# Shaping a minibinder against a Psychroflexus DUF4286 protein

The starting design is a 92-residue minibinder that lays its first helix and first strand against the β-sheet of its target, a DUF4286 domain-containing protein from Psychroflexus. Every structure and every effect on binding described here is computed, not measured.

Target sequence: MMFIYNITMQVEASVHQDWYNWVNTSFIPEMLSTKKFTKAVLSEVLQDENQDSFTYSVQFFVPTETHLEAYKQAYASKIEAKISLFKTRVVSFSSTLKIIDQH

Starting design: GEKELKKKINEIIRELFKGFIKVMREVRKSKDASDEIFKELKEKLEKIIKKSKEKLEEVIKKSGKKIYIRIEFIVRYGEYVIFLELEVEVNN

Structure prediction before any mutation:
Amino acid sequence: MMFIYNITMQVEASVHQDWYNWVNTSFIPEMLSTKKFTKAVLSEVLQDENQDSFTYSVQFFVPTETHLEAYKQAYASKIEAKISLFKTRVVSFSSTLKIIDQH
Amino acid sequence: GEKELKKKINEIIRELFKGFIKVMREVRKSKDASDEIFKELKEKLEKIIKKSKEKLEEVIKKSGKKIYIRIEFIVRYGEYVIFLELEVEVNN
Repeated sequence: MMFIYNITMQVEASVHQDWYNWVNTSFIPEMLSTKKFTKAVLSEVLQDENQDSFTYSVQFFVPTETHLEAYKQAYASKIEAKISLFKTRVVSFSSTLKIIDQH
Repeated sequence: GEKELKKKINEIIRELFKGFIKVMREVRKSKDASDEIFKELKEKLEKIIKKSKEKLEEVIKKSGKKIYIRIEFIVRYGEYVIFLELEVEVNN
């Protein structure tokens, strides 16, 4: 049974380029280096508003619930706390999704 | 059928995420994190969760199926961290 650990980030336009570089070159590689995730997918959540922010979803694929629990216990606080480098200009929430083979 | 039930569940969860994103946008416009803004954020997210839970319970109850749903949320706003949970268990 496979799971998705999703982190949604809303990114102020003023830090968008710095955040985009950081998420791709630092955050995602560090998450993958824990060996608890097999793959990461970065997606932009399309919005109707042409505002001062962007919304992204980073989905990390997890082989088992045990892998996810181990990640949360050993790594999550340290790695995800680094989102605060952008202070309140980036706000995030994470959620866990169970992949169901449905049509 | 079962496919239609899953579509309804997914729609409710999608609306939950949209609600979170909207609240996050409102809160992000504050330049400084404060205990008052943090409390407001938590209360708004809890309200969204409660509404989504009620909708899920209704849809699942009408289906006649036994379904368990649990979603954990970790919300970060500056240095503040909120742990929230949506849990629905319907035993039909």

The binder's strand pairs with the target's through backbone hydrogen bonds, Ile74 to target Ser94 and Arg76 to target Ser92. Binder Phe17, Phe20, Met24, Phe73 and Val75 surround target Phe93. Salt bridges link binder Arg28 to target Glu12 and Asp52, and binder Glu72 to target Lys72.

Each trial alters the best design so far, called the reference, and is compared with it. A change is carried forward only when its design becomes the new reference.

## I74E

What happens when an acid replaces Ile74 in the binder's pairing strand?

Predicted affinity stays about the same, and the starting design remains the reference. Glu74 keeps the backbone bond to target Ser94 but sits near the like-charged target Glu80, which binder Arg76 no longer rests against. Pairing through the backbone may explain the tolerance.

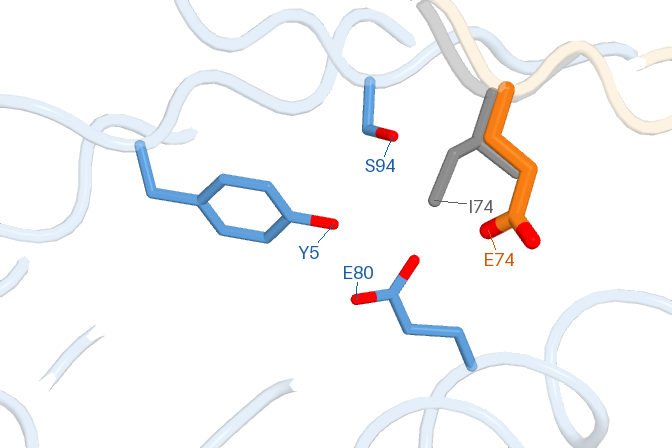
I74E is shown with the old side chain in gray, the new one in orange, and target Tyr5, Glu80 and Ser94 in blue. These views use one predicted model apiece and draw its polar contacts as dashes; the discussion ignores those that don't recur across predictions.

## L41F

Does an aromatic ring matter at position 41, in the binder's second helix?

L41F is predicted to improve binding and enters the reference. Leu41 has no lasting contact with the target, whereas Phe41 just reaches target Val91. The ring may fill space at the edge of the hydrophobic patch, though so light a touch is thin evidence.

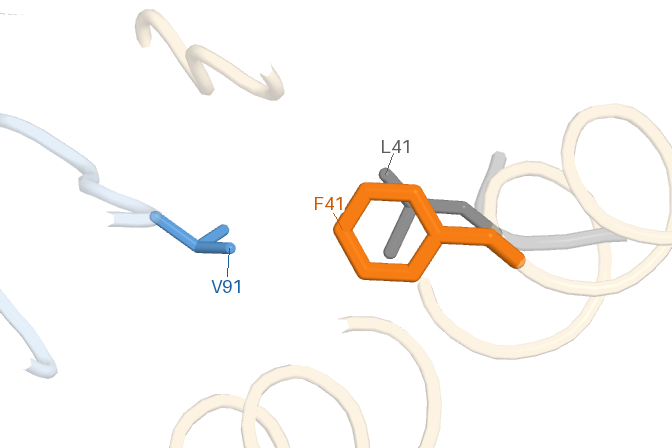
L41F is shown beside target Val91.

## R76Y

How does the binder's strand respond to tyrosine in place of Arg76?

R76Y is expected to hurt. Tyrosine still lies against target Glu80 and pairs with target Ser92, while binder Arg28 loses touch with target Val91. A likely cost is the removal of a positive charge beside the glutamate.

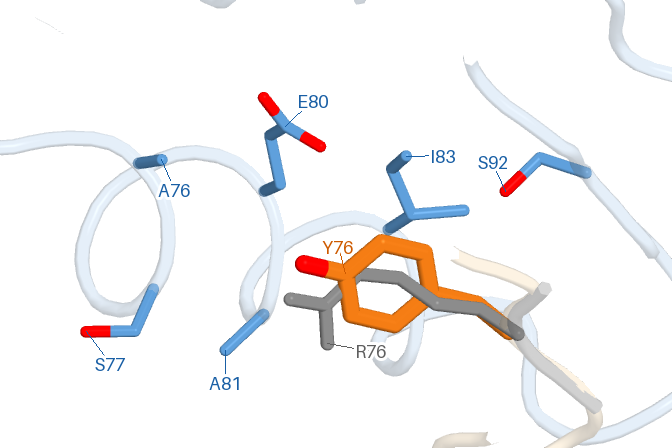
R76Y is shown with nearby target residues, including Glu80, Ile83 and Ser92.

## I74T

What does threonine do at binder position 74?

The modelled interface improves with I74T, which joins L41F in the reference. Backbone pairing with target Ser94 persists. Farther along, binder Ile13 meets target Leu97, and binder Lys66 forms a backbone bond with target Gln102. Threonine is β-branched like isoleucine but more polar, so it may suit a strand in polar surroundings, although its own contacts do not explain the gain.

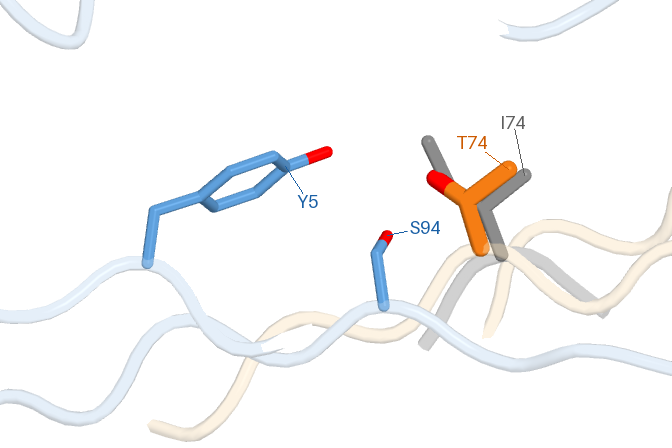
I74T is shown with target Tyr5 and Ser94.

## F17L/I67Q/E79K/E89D

What follows from changing the binder's first helix, two strands and a loop together?

Predicted affinity is far lower with F17L/I67Q/E79K/E89D. Leu17 keeps target Phe93 but loses target Ser95, and Lys79 lacks the hydrogen bond that Glu79 makes to target Ser84. Gln67 and Asp89 give up faint contacts near the target's C-terminus, where binder Ile13 and Lys66 also let go. No single change can be assigned the blame.

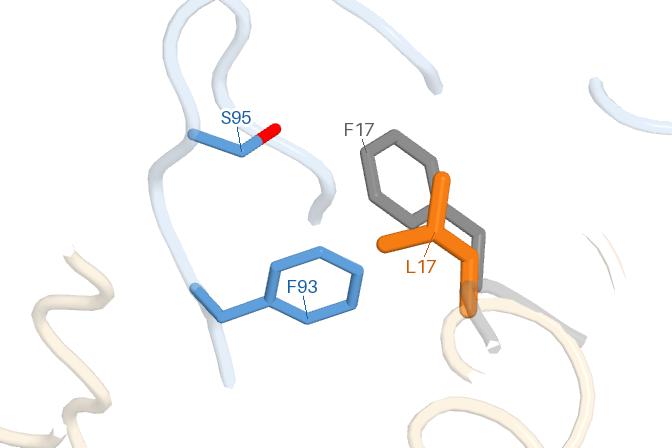
F17L is shown with target Phe93 and Ser95.

## M24F

What if Met24, on the binder's first helix, becomes phenylalanine?

M24F is predicted to impair binding. The ring keeps methionine's contacts with target Val91, Ser92 and Phe93 and adds target Gln10, but binder Arg25 stops leaning on that glutamine. Contacts with target Ile99 and Ile100 also disappear. A rigid ring may fit this site less easily than a flexible chain.

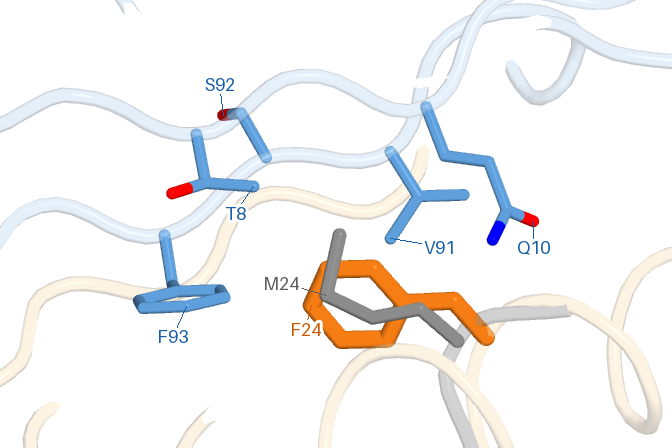
M24F is shown among target Thr8, Gln10, Val91, Ser92 and Phe93.

## K29N/K66H/F73M/Y77T

How does the binder fare when two lysines and two aromatic strand residues are replaced?

The modelled interface deteriorates under K29N/K66H/F73M/Y77T. Asn29 and His66 touch the target much as the lysines do. Met73 retains target Phe93 without Ser95, Thr77 retains target Val91 without Thr88, and binder Ile21 parts from target Thr55. Losing the broad rings may thin the packing, but the changes are not tested separately.

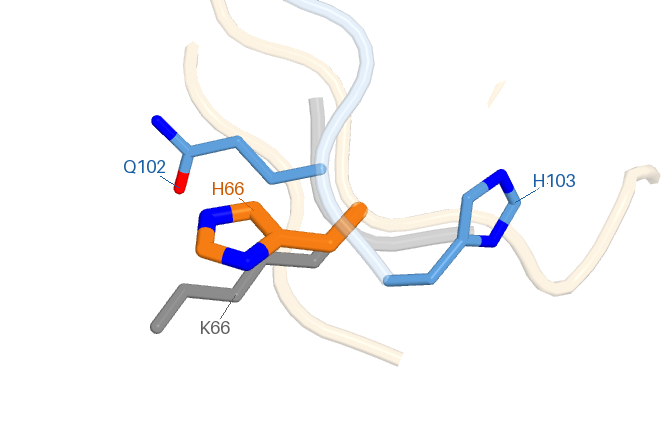
K66H is shown with target Gln102 and His103.

## F73Y

What does adding a hydroxyl to Phe73 in the binder's strand do?

F73Y is predicted to diminish binding. Either ring lies against target Phe93 and Ser95, so the local contacts offer no explanation. Elsewhere, binder Phe17 replaces Ile21 against target Thr8, and the Ile13 contact with target Leu97 and the Lys66 backbone bond to target Gln102 are lost.

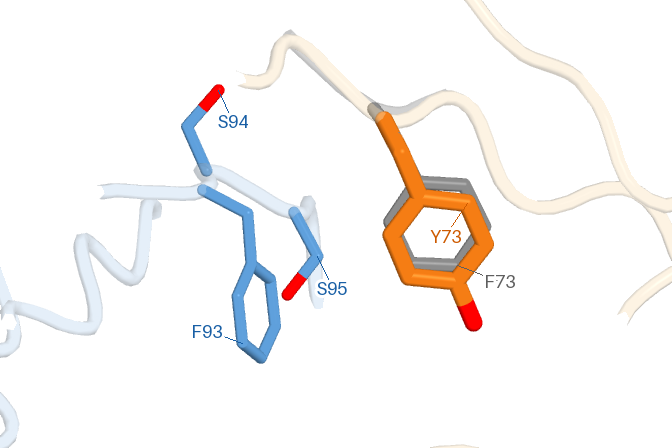
F73Y is shown with target Phe93, Ser94 and Ser95.

## R76K

What happens when binder position 76 keeps its charge but becomes lysine?

R76K is expected to hurt badly. The backbone bond to target Ser92 survives, but the side chain no longer rests on target Glu80, and a new hydrogen bond from binder Arg25 to target Gln51 does not compensate. Tyrosine keeps the contact without the charge and lysine the charge without the contact, which suggests that arginine suits the site by supplying both.

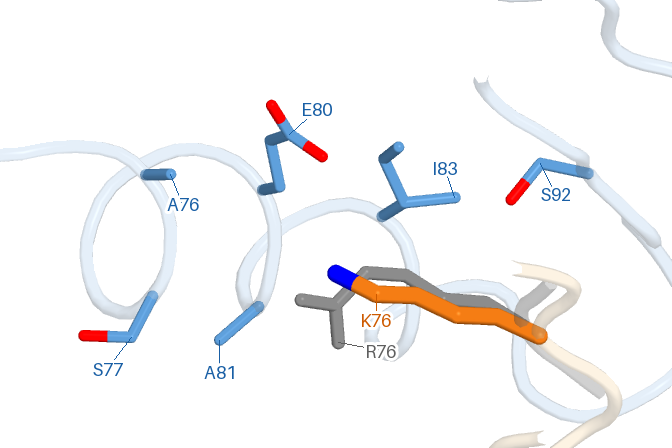
R76K is shown with nearby target residues, including Glu80, Ile83 and Ser92.

## F17E

How does glutamate compare with Phe17 on the binder's first helix?

F17E leaves predicted binding essentially unchanged and is not carried forward. Glu17 still touches target Phe93 but not Ser95, and binder Phe73 loses its contact with target Phe93. Position 17 may be exposed enough for glutamate's methylene groups to meet the ring while its charge stays in water.

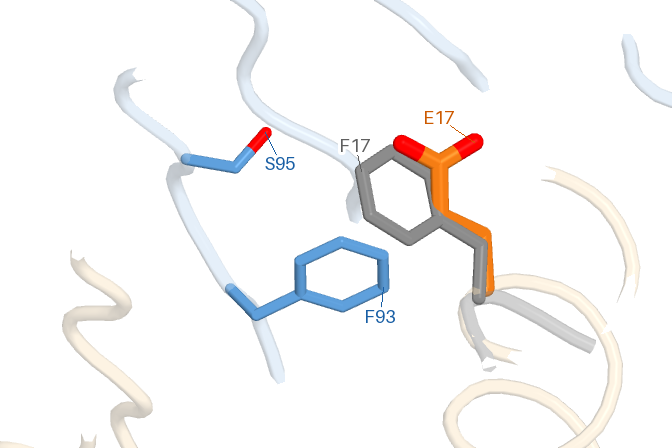
F17E is shown with target Phe93 and Ser95.

## I69T

What comes of putting threonine at position 69, earlier in the binder's pairing strand?

With I69T, modelled affinity holds roughly level, and the reference stands. Thr69 loses isoleucine's contact with target Ile99, binder Ile13 and Lys66 disengage, and binder Lys6 gains a salt bridge to target Asp101. Either these shifts offset one another or these contacts contribute little.

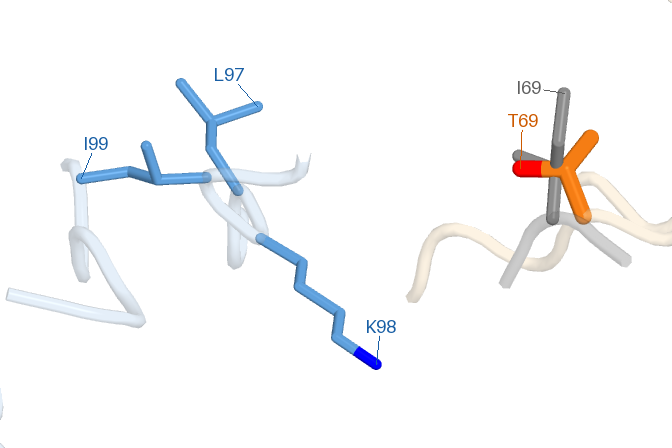
I69T is shown with target Leu97, Lys98 and Ile99.

## F20D

What does an acid do at binder position 20, one helical turn from position 17?

F20D is predicted to impair binding severely. Asp20 still touches target Phe93, but a short, charged group now stands in for an aromatic ring. Burying a carboxylate in a hydrophobic cluster is costly, and the contrast with F17E suggests that position 20 is the more enclosed.

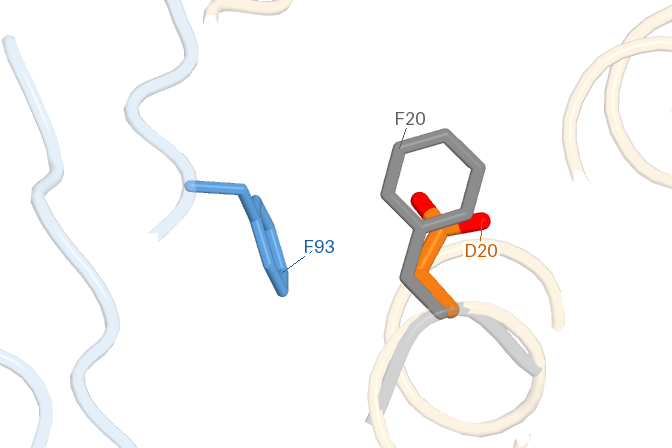
F20D is shown beside target Phe93.

## E72G

What is the effect of removing the side chain of binder Glu72?

Predicted affinity is lower with E72G. The salt bridge to target Lys72 and the backbone bond to target Thr96 both vanish, leaving glycine only grazing the target's strand. Besides lacking the charge, glycine is flexible and probably loosens the pairing.

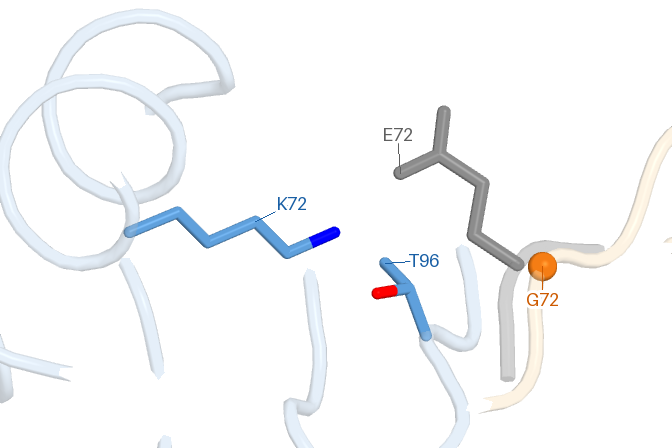
E72G is shown with target Lys72 and Thr96.

## K66D

How does reversing the charge at binder loop position 66 play out?

K66D is predicted to diminish binding. Lys66 lies against target Gln102 and bonds to its backbone, whereas Asp66 makes no stable contact. Binder Tyr68 also loses its backbone bond to target Ile100, and binder Ile69 leaves target Ile99. Repulsion from target Asp101 might fray this end of the pairing.

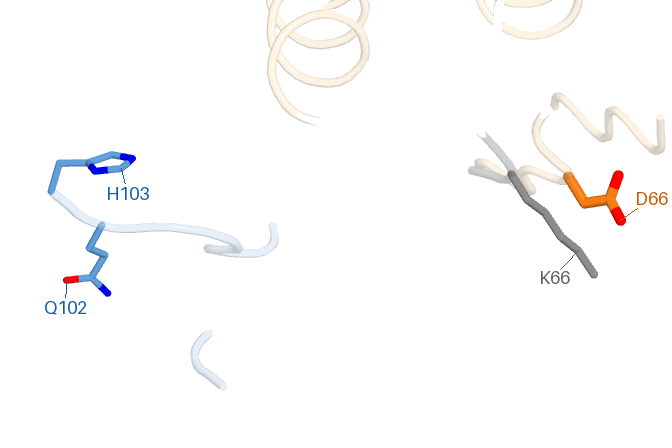
K66D is shown with target Gln102 and His103.

## I21Q

What if glutamine replaces Ile21 on the binder's first helix?

I21Q is expected to hurt. Gln21 keeps the hydrogen bond to target Gln10 and the contact with target Thr55 but loses target Thr8. A branched hydrophobic side chain may fit better against the methyl groups of these threonines.

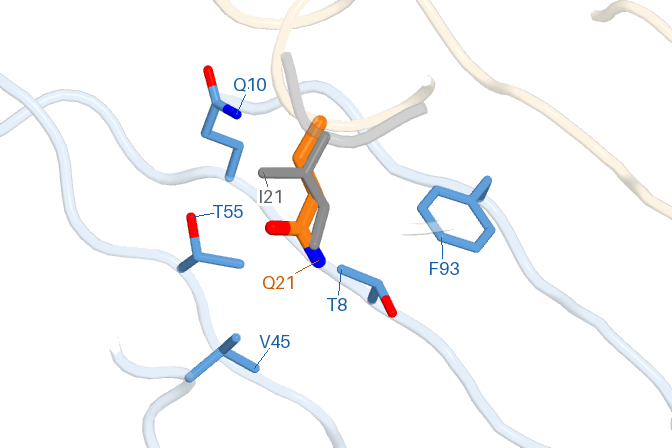
I21Q is shown with nearby target residues, including Thr8, Gln10 and Thr55.

## F17H/F20M/K29R/E72L

What results when three changes in the binder's first helix accompany leucine at position 72?

The modelled interface deteriorates with F17H/F20M/K29R/E72L. His17 and Met20 both stay against target Phe93, and His17 hydrogen-bonds to target Ser95. Arg29 gains a hydrogen bond to target Asn50 and a salt bridge to target Asp52. Leu72, however, forfeits the salt bridge to target Lys72 and the backbone bond to target Thr96. That echoes E72G, though the cause cannot be isolated here.

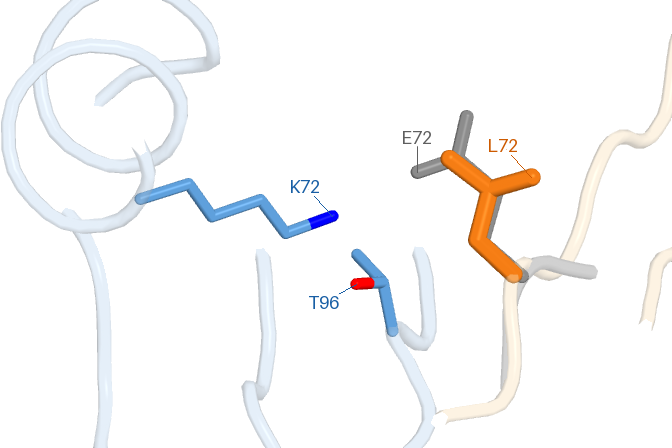
E72L is shown with target Lys72 and Thr96.

## F20Y/K66R/Y68F/I69F

How does tyrosine at binder position 20 combine with changes around the start of the pairing strand?

F20Y/K66R/Y68F/I69F is predicted to diminish binding sharply. Tyr20 still meets target Phe93, Phe68 keeps its hold on target Ile100, and Phe69 reaches target Leu97 as well as Ile99. Arg66 touches target Gln102 without the backbone bond. These modest shifts do not explain so large a drop; a buried hydroxyl at position 20 is one untested possibility.

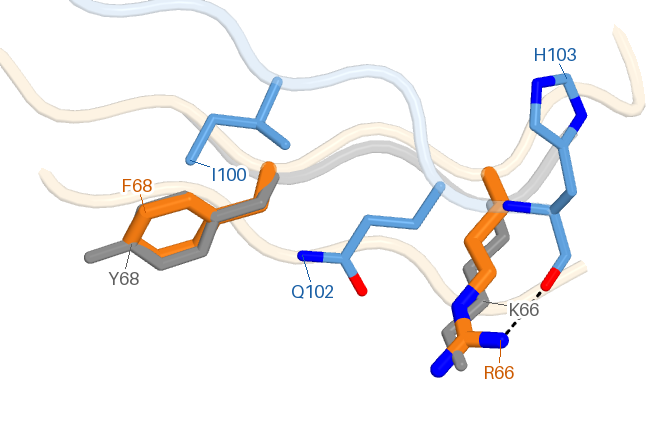
Y68F and K66R are shown with target Ile100, Gln102 and His103.

## F17E/R25K/F73Y/G78A

What happens when F17E and F73Y return alongside lysine at binder helix position 25 and alanine at loop position 78?

F17E/R25K/F73Y/G78A is predicted to boost binding, and this design becomes the reference. Lys25 stays against target Gln10 but hydrogen-bonds to target Gln47 instead. Ala78 settles against target Lys87, which glycine only brushes, and binder Phe41 now sits firmly on target Val91. Glu17 keeps target Phe93 but loses Ser95, while Tyr73 touches both.

Alone, F17E is predicted to be neutral and F73Y harmful, so the gain may come from R25K, G78A or the way the changes work together.

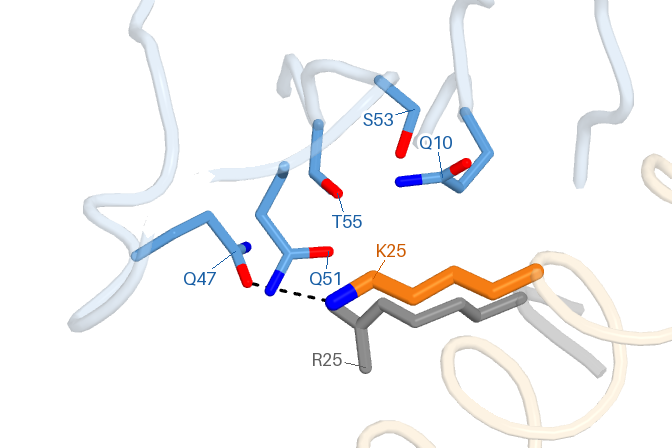
R25K is shown with nearby target residues, including Gln10, Gln47 and Gln51.

## The resulting design

The best design overall carries F17E/R25K/L41F/F73Y/I74T/G78A. Its predicted affinity is far higher than that of the starting design, and its interface is modelled with confidence.

Final sequence: GEKELKKKINEIIRELEKGFIKVMKEVRKSKDASDEIFKEFKEKLEKIIKKSKEKLEEVIKKSGKKIYIRIEYTVRYAEYVIFLELEVEVNN

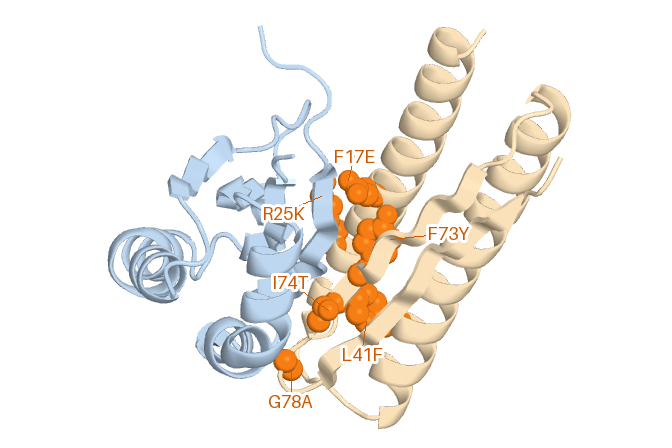
The whole final complex is shown with the target in pale blue, the binder in pale orange, and the side chains that differ from the start as orange spheres.

## What this target wants from a binder

The predictions favor a strand paired with target Ser92 and Ser94, together with a largely hydrophobic cover over target Phe93 and Val91. Binder Phe20, Met24, Val75, Tyr77 and an aromatic ring at position 73 supply that cover, with Phe41 at its edge and Ile21 against target Thr8. Threonine is the best of the residues tried at binder position 74, and position 17 tolerates glutamate.

Around this core they favor matched charges: binder Arg76 against target Glu80, binder Glu72 opposite target Lys72, and the unvaried binder Arg28 beside target Glu12 and Asp52. Binder Lys25 and Ala78 have support only as part of a combination.

The predictions argue against aspartate at binder position 20 or 66, glutamine at 21, phenylalanine at 24, glycine at 72, and tyrosine or even lysine at 76. Among single changes, the largest predicted losses come from replacing binder Phe20 with aspartate and Arg76 with lysine, so these are the side chains to preserve first.